Design review of a minibinder against a DUF2116 family Zn-ribbon protein

The target is a DUF2116 family Zn-ribbon domain-containing protein from Flavobacteriales.

Target sequence: MRLCLACKEPISGRIDKIYCSDYCKSNYHYQKNKQKDPSNFAKIDKQLKRNRRLLHHFNQAGKSTIRKEKLLQAGFNPKFYTHTWSNQRGQTYHFCYDVGFLELPENGKIKYILIDYQPEFMGKLPENG

Starting binder sequence: SFELRELEEVERELEEAVREGDIPRFKHNFYRLYFLKFNAGDPKVRARAERIYDRFYDYAASQ

A model of the two together, with the target as the first chain:
């Protein structure tokens, strides 16, 4: 006896029929997707957004450099960024969307210089098209 | 130079913003100063930006 994958009721018809109705097919996929673990895309996206929130929080009106350890303790992960920009000194900022960080040594420790995206220096962002 | 002219304008804007108590104007120009301090290509502009930054730091921290 062949059973519907979703509702477990007997099905009839073609041998390759898996669901008794389009409703059961849609509901099965909805419930299955709802229960699965987050995708690698979703995990990376979440970390990038967390990074951006942290950088934005500590970049208060251009008044802060911050110790790398403090950002790491708050959940920042510097391996996750969207793009880079290099200033005319040849130093490279890593951007999490519209906030960037530059790693610099300071007396045996590491600090970050935080900046906002500057279209006048870094290029106008693309419009949707 | 362009960066030097930008720095001179920022300095004037900071002085005027403090004199007038214009906090939004001060914060905008303090950020411009911060950017030049770290990212200007000319080391003389960076050094001058750092001196101006130090001069206004206590006022900035109180805002």
């Amino acid at each position: 006896m062949r059973l519907c994958l979703a509702c477990k009721e007997p099905i009839s018809g073609r041998i390759d029929k898996i669901y008794c109705s389009d409703y059961c097919k849609s509901n099965y996929h909805y419930q299955k997707n709802k229960q699965k673990d987050p995708s690698n895309f979703a995990k990376i996206d979440k970390q990038l957004k967390r990074n951006r929130r942290l950088l934005h929080h500590f970049n208060q009106a251009g008044k802060s450099t911050i110790r790398k350890e403090k950002l790491l303790q708050a959940g920042f992960n510097p391996k996750f960024y969207t793009h880079t920009w290099s200033n005319q000194r040849g130093q490279t900022y890593h951007f999490c969307y519209d906030v960037g960080f530059l790693e610099l040594p300071e007396n045996g420790k590491i600090k970050y210089i935080l900046i906002d995206y500057q279209p006048e220096f870094m290029g106008k962002l693309p419009e949707n098209g | 130079s362009f960066e030097l002219r930008e720095l001179e304008e920022v300095e004037r804007e900071l002085e005027e913003a403090v004199r007038e108590g214009d906090i939004p104007r001060f914060k905008h120009n303090f950020y411009r100063l911060y950017f030049l301090k770290f990212n200007a290509g000319d080391p003389k502009v960076r050094a001058r930006a750092e001196r101006i930054y130090d001069r206004f730091y206590d006022y900035a921290a109180s805002q």

All structures and effects on binding described here are computed predictions, and none comes from a laboratory measurement.

1. The first mutant carries N39Q, with the starting design as the baseline. Asn39, in the binder's second helix, packs against target Trp85, Asn87 and Tyr93 and hydrogen-bonds to Asn87 and Tyr93. The predicted effect of N39Q is unfavorable for binding, and the baseline stands. The mutant cannot be placed reliably on the target, so its contacts are unknown. Glutamine keeps the amide but adds a methylene, which suggests that the hydrogen bonds depend on the shorter reach of asparagine.

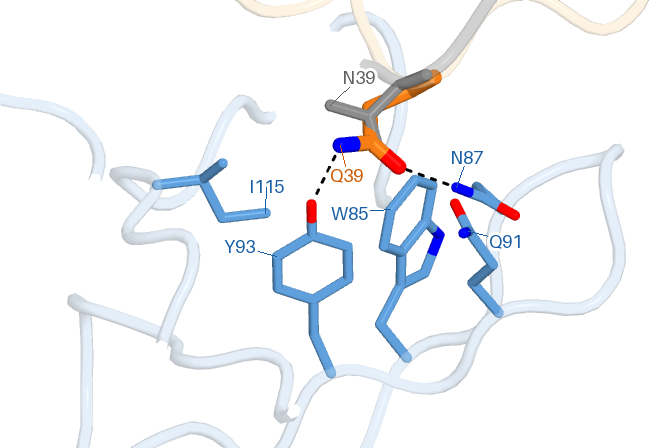
N39Q beside target Trp85, Asn87 and Tyr93, with the old side chain in gray, the new one in orange and target residues in blue. Only one of the repeated predictions is pictured each time, with dashes for its possible hydrogen bonds; a bond that most other predictions lack is treated as absent in the text.

2. Let's talk about N39M, which replaces the same amide, the partner of target Asn87 and Tyr93, with a flexible nonpolar side chain. It is predicted to hurt binding, so Asn39 stays. Again no dependable bound arrangement emerges. Methionine cannot reproduce the amide's hydrogen bonds, and since both replacements are longer than asparagine, the site probably calls for a short polar residue.

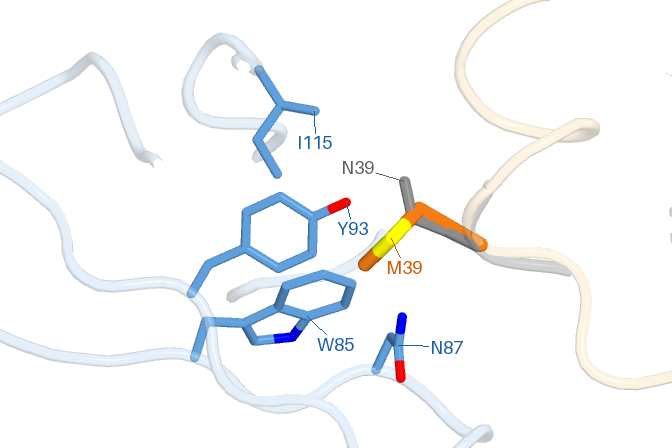
N39M, overlaid on the earlier design's pose, with target Trp85, Asn87, Tyr93 and Ile115.

3. Y31E changes a second-helix tyrosine that rests against target Asp116 and hydrogen-bonds to its backbone. Compared with the baseline, the computed binding outcome is a wash, and the mutation is not kept. Glu31 contacts target Ala61 and puts its negative charge near that of Asp116. Losing the ring and accepting a like charge has no evident net cost, so the tyrosine may be contributing little.

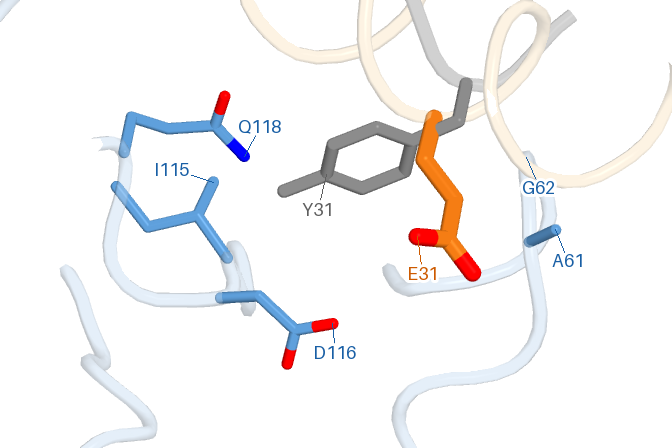
Y31E among target Ala61, Gly62, Ile115, Asp116 and Gln118.

4. R46M alters the binder's third helix, where Arg46 lies against target Arg89, positive charge beside positive charge. Here's the takeaway: predicted binding holds steady, and Arg46 remains. Met46 still touches Arg89, now without the charge conflict. The repulsion may be mild to begin with, as it often is when water can screen the charges.

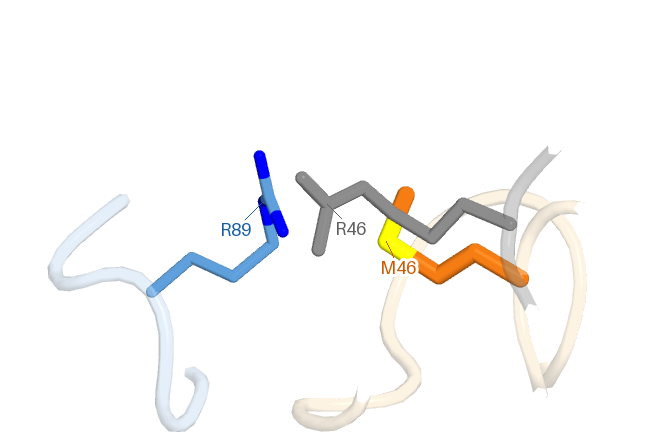
R46M next to target Arg89.

5. The next mutation is F35L. Phe35, in the second helix, nestles among target Trp85, Ile115, Gln118, Phe121 and Met122. The modelled effect on binding is unfavorable, leaving the baseline as it is. There is no trustworthy placement from which to read the leucine's contacts. Leucine is hydrophobic but smaller and not aromatic, so it plausibly fills this largely nonpolar pocket less well.

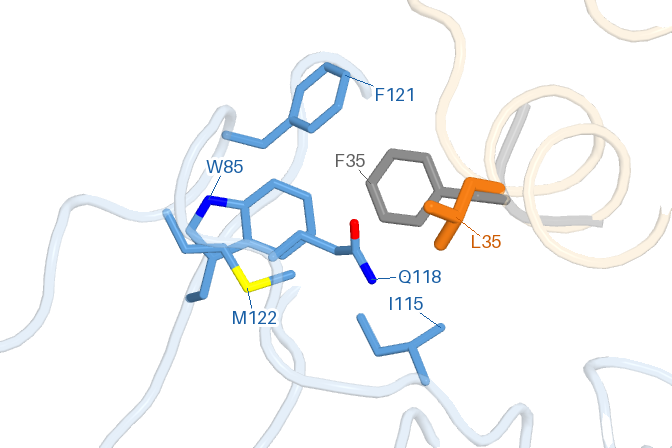
F35L, overlaid on the earlier design's pose, with target Trp85, Ile115, Gln118, Phe121 and Met122.

6. Q63E adds a negative charge to the binder's last residue, which has no consistent contact with the target. It seems to leave predicted affinity intact and is not carried forward. Binder Glu63 only grazes target Lys63. Opposite charges attract, but a chain end is probably too mobile to hold a useful pairing.

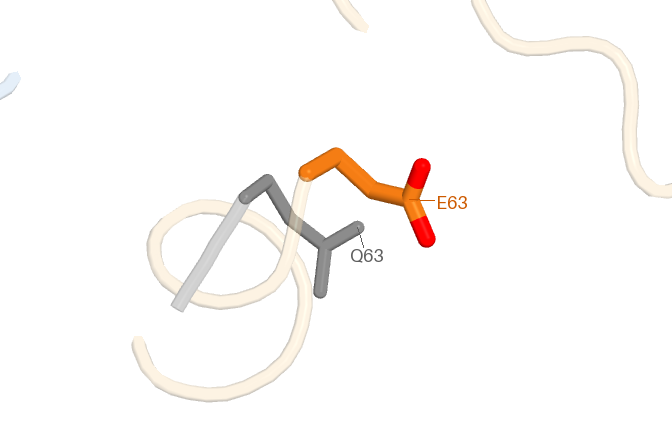
Q63E, with no target residue near enough to be drawn.

7. Y31Q returns to binder Tyr31, which leans on target Asp116 and bonds to its backbone. The predicted effect is favorable for binding, and this mutant becomes the baseline. Gln31 hydrogen-bonds to Asp116 and packs against both it and target Gln118, while binder Glu6 picks up a contact with target Phe121. Glutamate, of nearly the same shape, brings no gain here. The likely difference is that a neutral amide can donate a hydrogen bond to an aspartate that would repel a carboxylate.

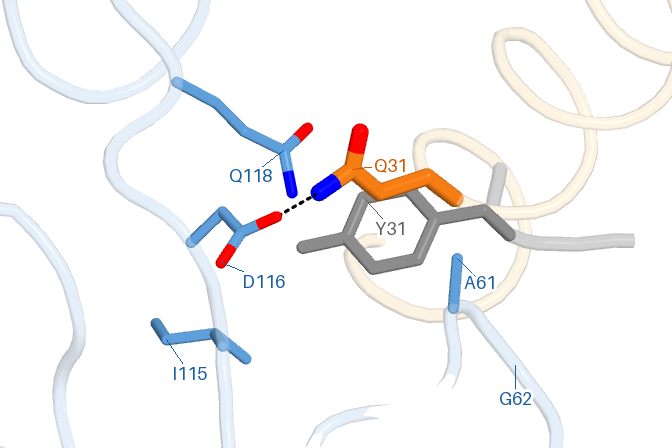
Y31Q with target Ala61, Gly62, Ile115, Asp116 and Gln118.

8. Consider A40Y, in the loop after the second helix, where Ala40 only brushes target Arg89. It makes no appreciable change to predicted binding, so alanine stays. Tyr40 lies against target Gln88, and hydrogen bonds appear from the binder's Gly41 backbone to Gln88 and from binder Tyr34 to the target's Leu114 backbone. Meanwhile, binder Glu6 loses target Phe121, and Tyr34 loses target Gly62. These gains and losses may simply cancel.

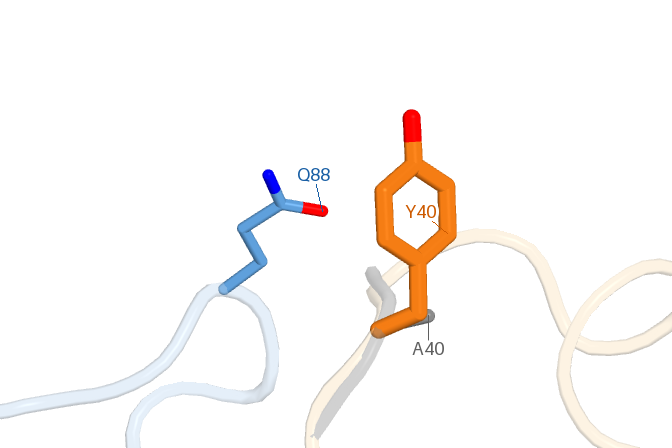
A40Y beside target Gln88.

9. F35Q puts a polar side chain in place of Phe35, which in this baseline contacts target Trp85, Gln118, Phe121 and Met122. Against the baseline, the computed binding outcome is a large loss, and Phe35 is retained. The prediction does not settle on a credible complex. Burying an amide among mostly nonpolar residues probably costs it its bonds to water, on top of the packing lost with the ring.

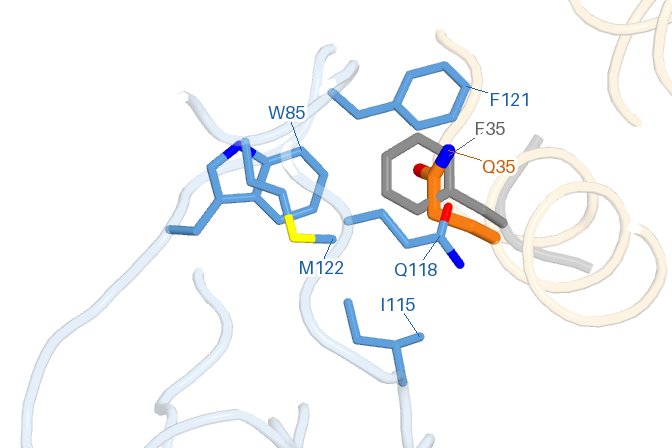
F35Q among target Trp85, Ile115, Gln118, Phe121 and Met122.

10. F38P falls near the end of the second helix. The side chain of Phe38 rests on target Ile113, and its backbone hydrogen-bonds to target Arg89. The takeaway is that predicted binding deteriorates sharply, and the mutation is dropped. No reliable bound structure is available. Proline lacks the backbone NH that a helix needs and may distort the turn bearing binder Asn39, though this mutant cannot separate that effect from the loss of the ring.

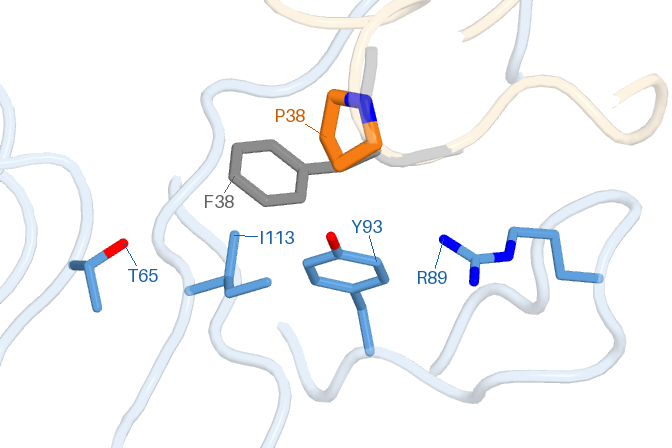
F38P with target Thr65, Arg89, Tyr93 and Ile113.

11. Y34K replaces a second-helix tyrosine that touches target Gly62, Ile113 and Ile115 and hydrogen-bonds to the backbone of target Ser64. Its modelled effect on binding is favorable, and it joins Y31Q in the baseline. Lys34 packs against Ser64 and hydrogen-bonds to target Asn59 and to the target backbone at Lys63 and Leu114. A flexible chain tipped with an ammonium group probably suits this cluster of oxygen acceptors better than a rigid phenol does. Neighboring shifts may also contribute: binder Gln31 trades its hydrogen bond with target Asp116 for one with Asn59, binder Phe35 regains target Ile115, and binder Lys37 bonds to Ser64.

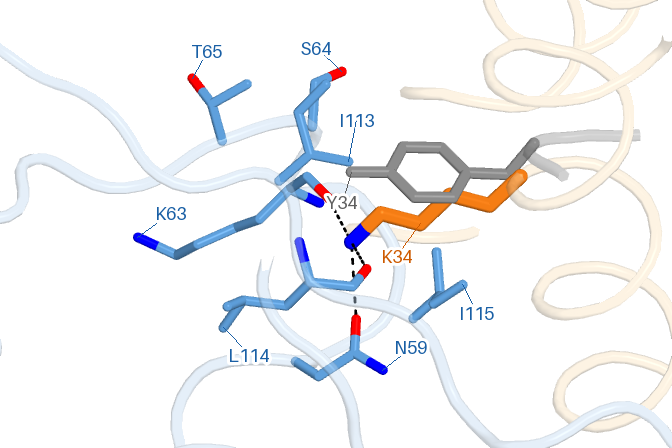
Y34K with target Asn59, Lys63, Ser64, Ile113, Leu114 and Ile115.

12. E6I sits in the binder's first helix, where Glu6 lies against target Phe121. It seems to enhance predicted affinity greatly, and the baseline now carries E6I, Y31Q and Y34K. Ile6 packs against target Glu120 as well as Phe121. The likely benefit is that isoleucine gives the aromatic ring a nonpolar partner while removing a negative charge near Glu120. The gain comes even though binder Phe30 loses touch with target Gly62 and binder Lys37 gives up its bond to target Ser64.

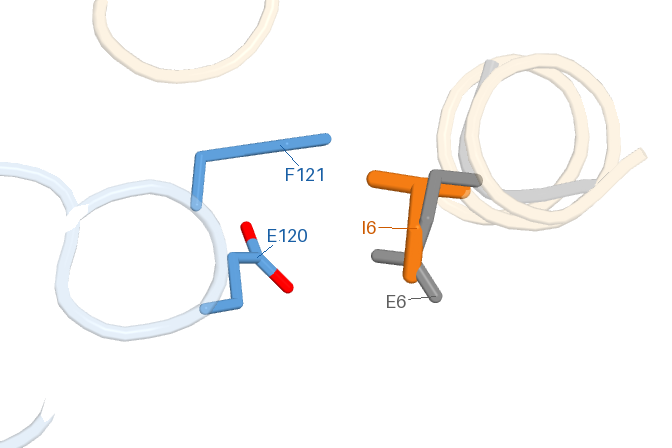
E6I beside target Glu120 and Phe121.

13. G41Q adds a side chain to a binder loop glycine that makes only glancing contact with target Gln88. The predicted effect is neutral for binding, and the baseline is unchanged. Gln41 now rests against Gln88. As with A40Y, more contact with this target loop residue brings no clear benefit, perhaps because little nonpolar surface is buried.

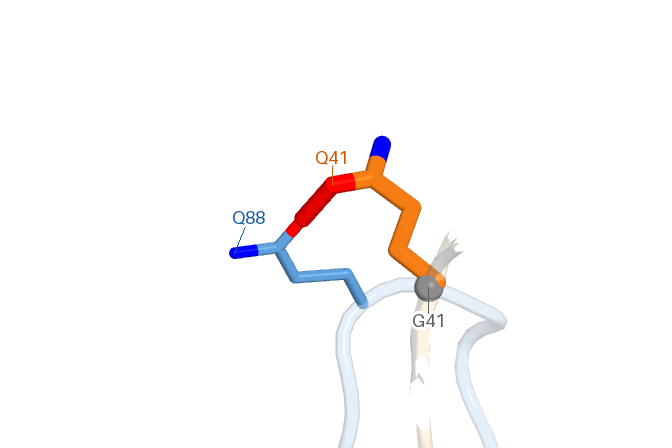
G41Q next to target Gln88.

14. Let's turn to A60R, in the third helix, where Ala60 has no lasting contact with the target. It leaves predicted binding about the same and is not adopted. Binder Arg60 reaches target Gln60 and Gly62 and hydrogen-bonds to the Gln60 backbone. At the rim of the interface, such a bond may only just repay the cost of ordering a long, well-hydrated side chain.

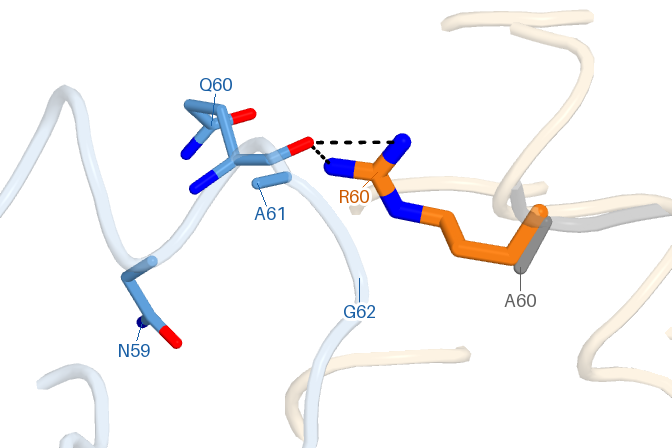
A60R with target Asn59, Gln60, Ala61 and Gly62.

15. F35I puts a branched aliphatic residue where Phe35 meets target Trp85, Ile115, Gln118, Phe121 and Met122. Relative to the baseline, the computed binding outcome is a loss, so Phe35 stays. Ile35 keeps the other contacts but no longer reaches Trp85. In the first helix, binder Phe2 also loses Phe121 and binder Ile6 loses target Glu120. The shorter side chain appears to underfill the pocket and may shift how the neighboring helix sits.

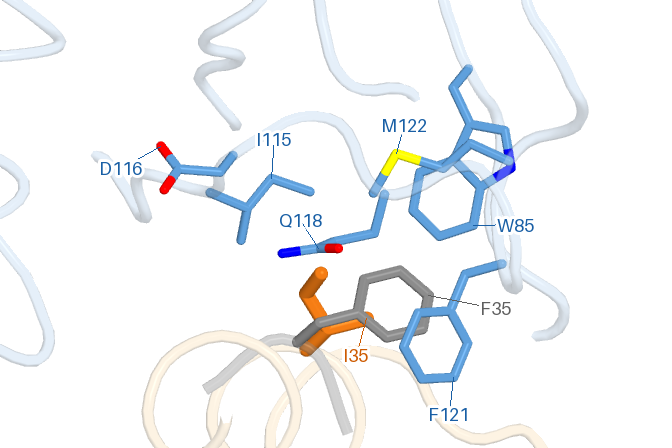
F35I among target Trp85, Ile115, Gln118, Phe121 and Met122.

16. F35M offers a longer, unbranched side chain to the same pocket, where Phe35 spans target Trp85, Ile115 and their neighbors. Here the takeaway is that predicted binding deteriorates, and the baseline holds. Met35 reaches target Trp85, Gln118, Phe121 and Met122 but misses Ile115. The backbone of binder Gln31 gains a hydrogen bond to Gln118, while binder Ile6 again loses target Glu120. Together with leucine, glutamine and isoleucine, this result suggests that covering the whole pocket takes a broad, flat ring.

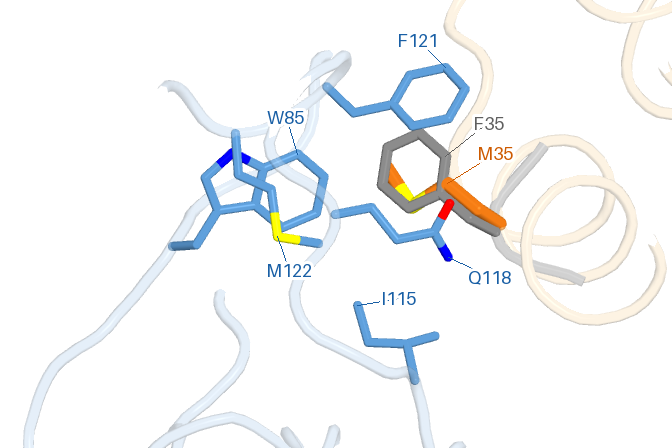
F35M with target Trp85, Ile115, Gln118, Phe121 and Met122.

17. F2W enlarges the first-helix ring of Phe2, which lies against target Phe121. The modelled effect on binding is unfavorable, and Phe2 is kept. Trp2 still touches Phe121 and binder Phe30 regains target Gly62, but binder Ile6 parts from target Glu120. The bulkier indole may nudge the first helix out of position, although the contacts alone do not clearly explain the loss.

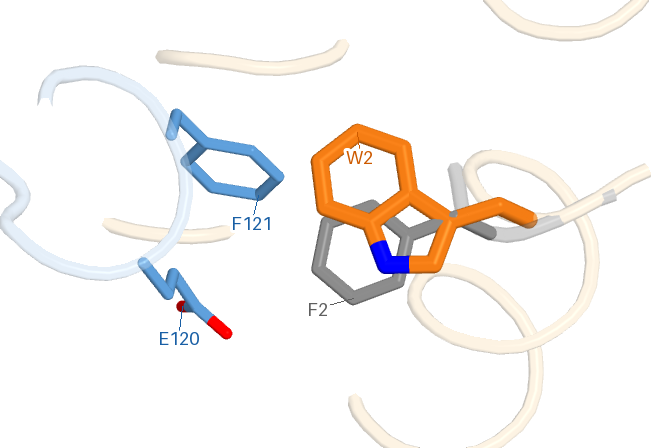
F2W beside target Glu120 and Phe121.

The best design of the series is mutant 12, which combines E6I, Y31Q and Y34K. It is predicted to bind far better than the starting design, and its interface is modelled with confidence.

Final binder sequence: SFELRILEEVERELEEAVREGDIPRFKHNFQRLKFLKFNAGDPKVRARAERIYDRFYDYAASQ

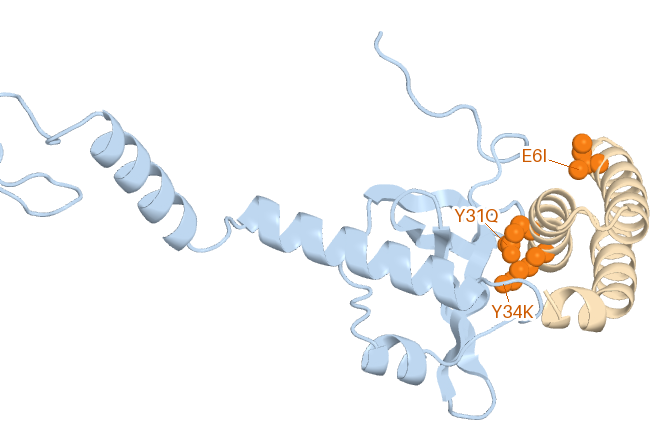
The whole final complex, with the target in pale blue, the binder in pale orange and the side chains changed by E6I, Y31Q and Y34K as orange spheres.

The predictions favor a binder whose second helix carries most of the interface. Position 35 wants phenylalanine, set among target Trp85, Ile115, Gln118, Phe121 and Met122, and position 39 wants the short amide of asparagine for target Asn87 and Tyr93. Between them, Phe38 covers target Ile113 and offers its backbone to target Arg89. The polar part of the site prefers flexible hydrogen-bond donors to tyrosine: lysine at 34 for target Asn59 and the backbone of target Lys63, Ser64 and Leu114, and neutral glutamine at 31 between target Asn59 and Asp116.

Around target Phe121, the predictions favor nonpolar side chains, with isoleucine at 6 and phenylalanine at 2. In the final model, binder Leu36 also touches that ring, binder Arg32 forms a salt bridge with target Glu120, and binder Tyr53 and Tyr57 rest on target Ser64 and Gly62, respectively, though no mutant tests these positions.

The changes to avoid, on these predictions, are aliphatic residues or glutamine at 35, longer side chains at 39, proline at 38, tryptophan at 2 and glutamate at 6. Extra peripheral contacts from binder positions 40, 41, 60 and 63 are expected to do little for binding, as is removing the charge at 46.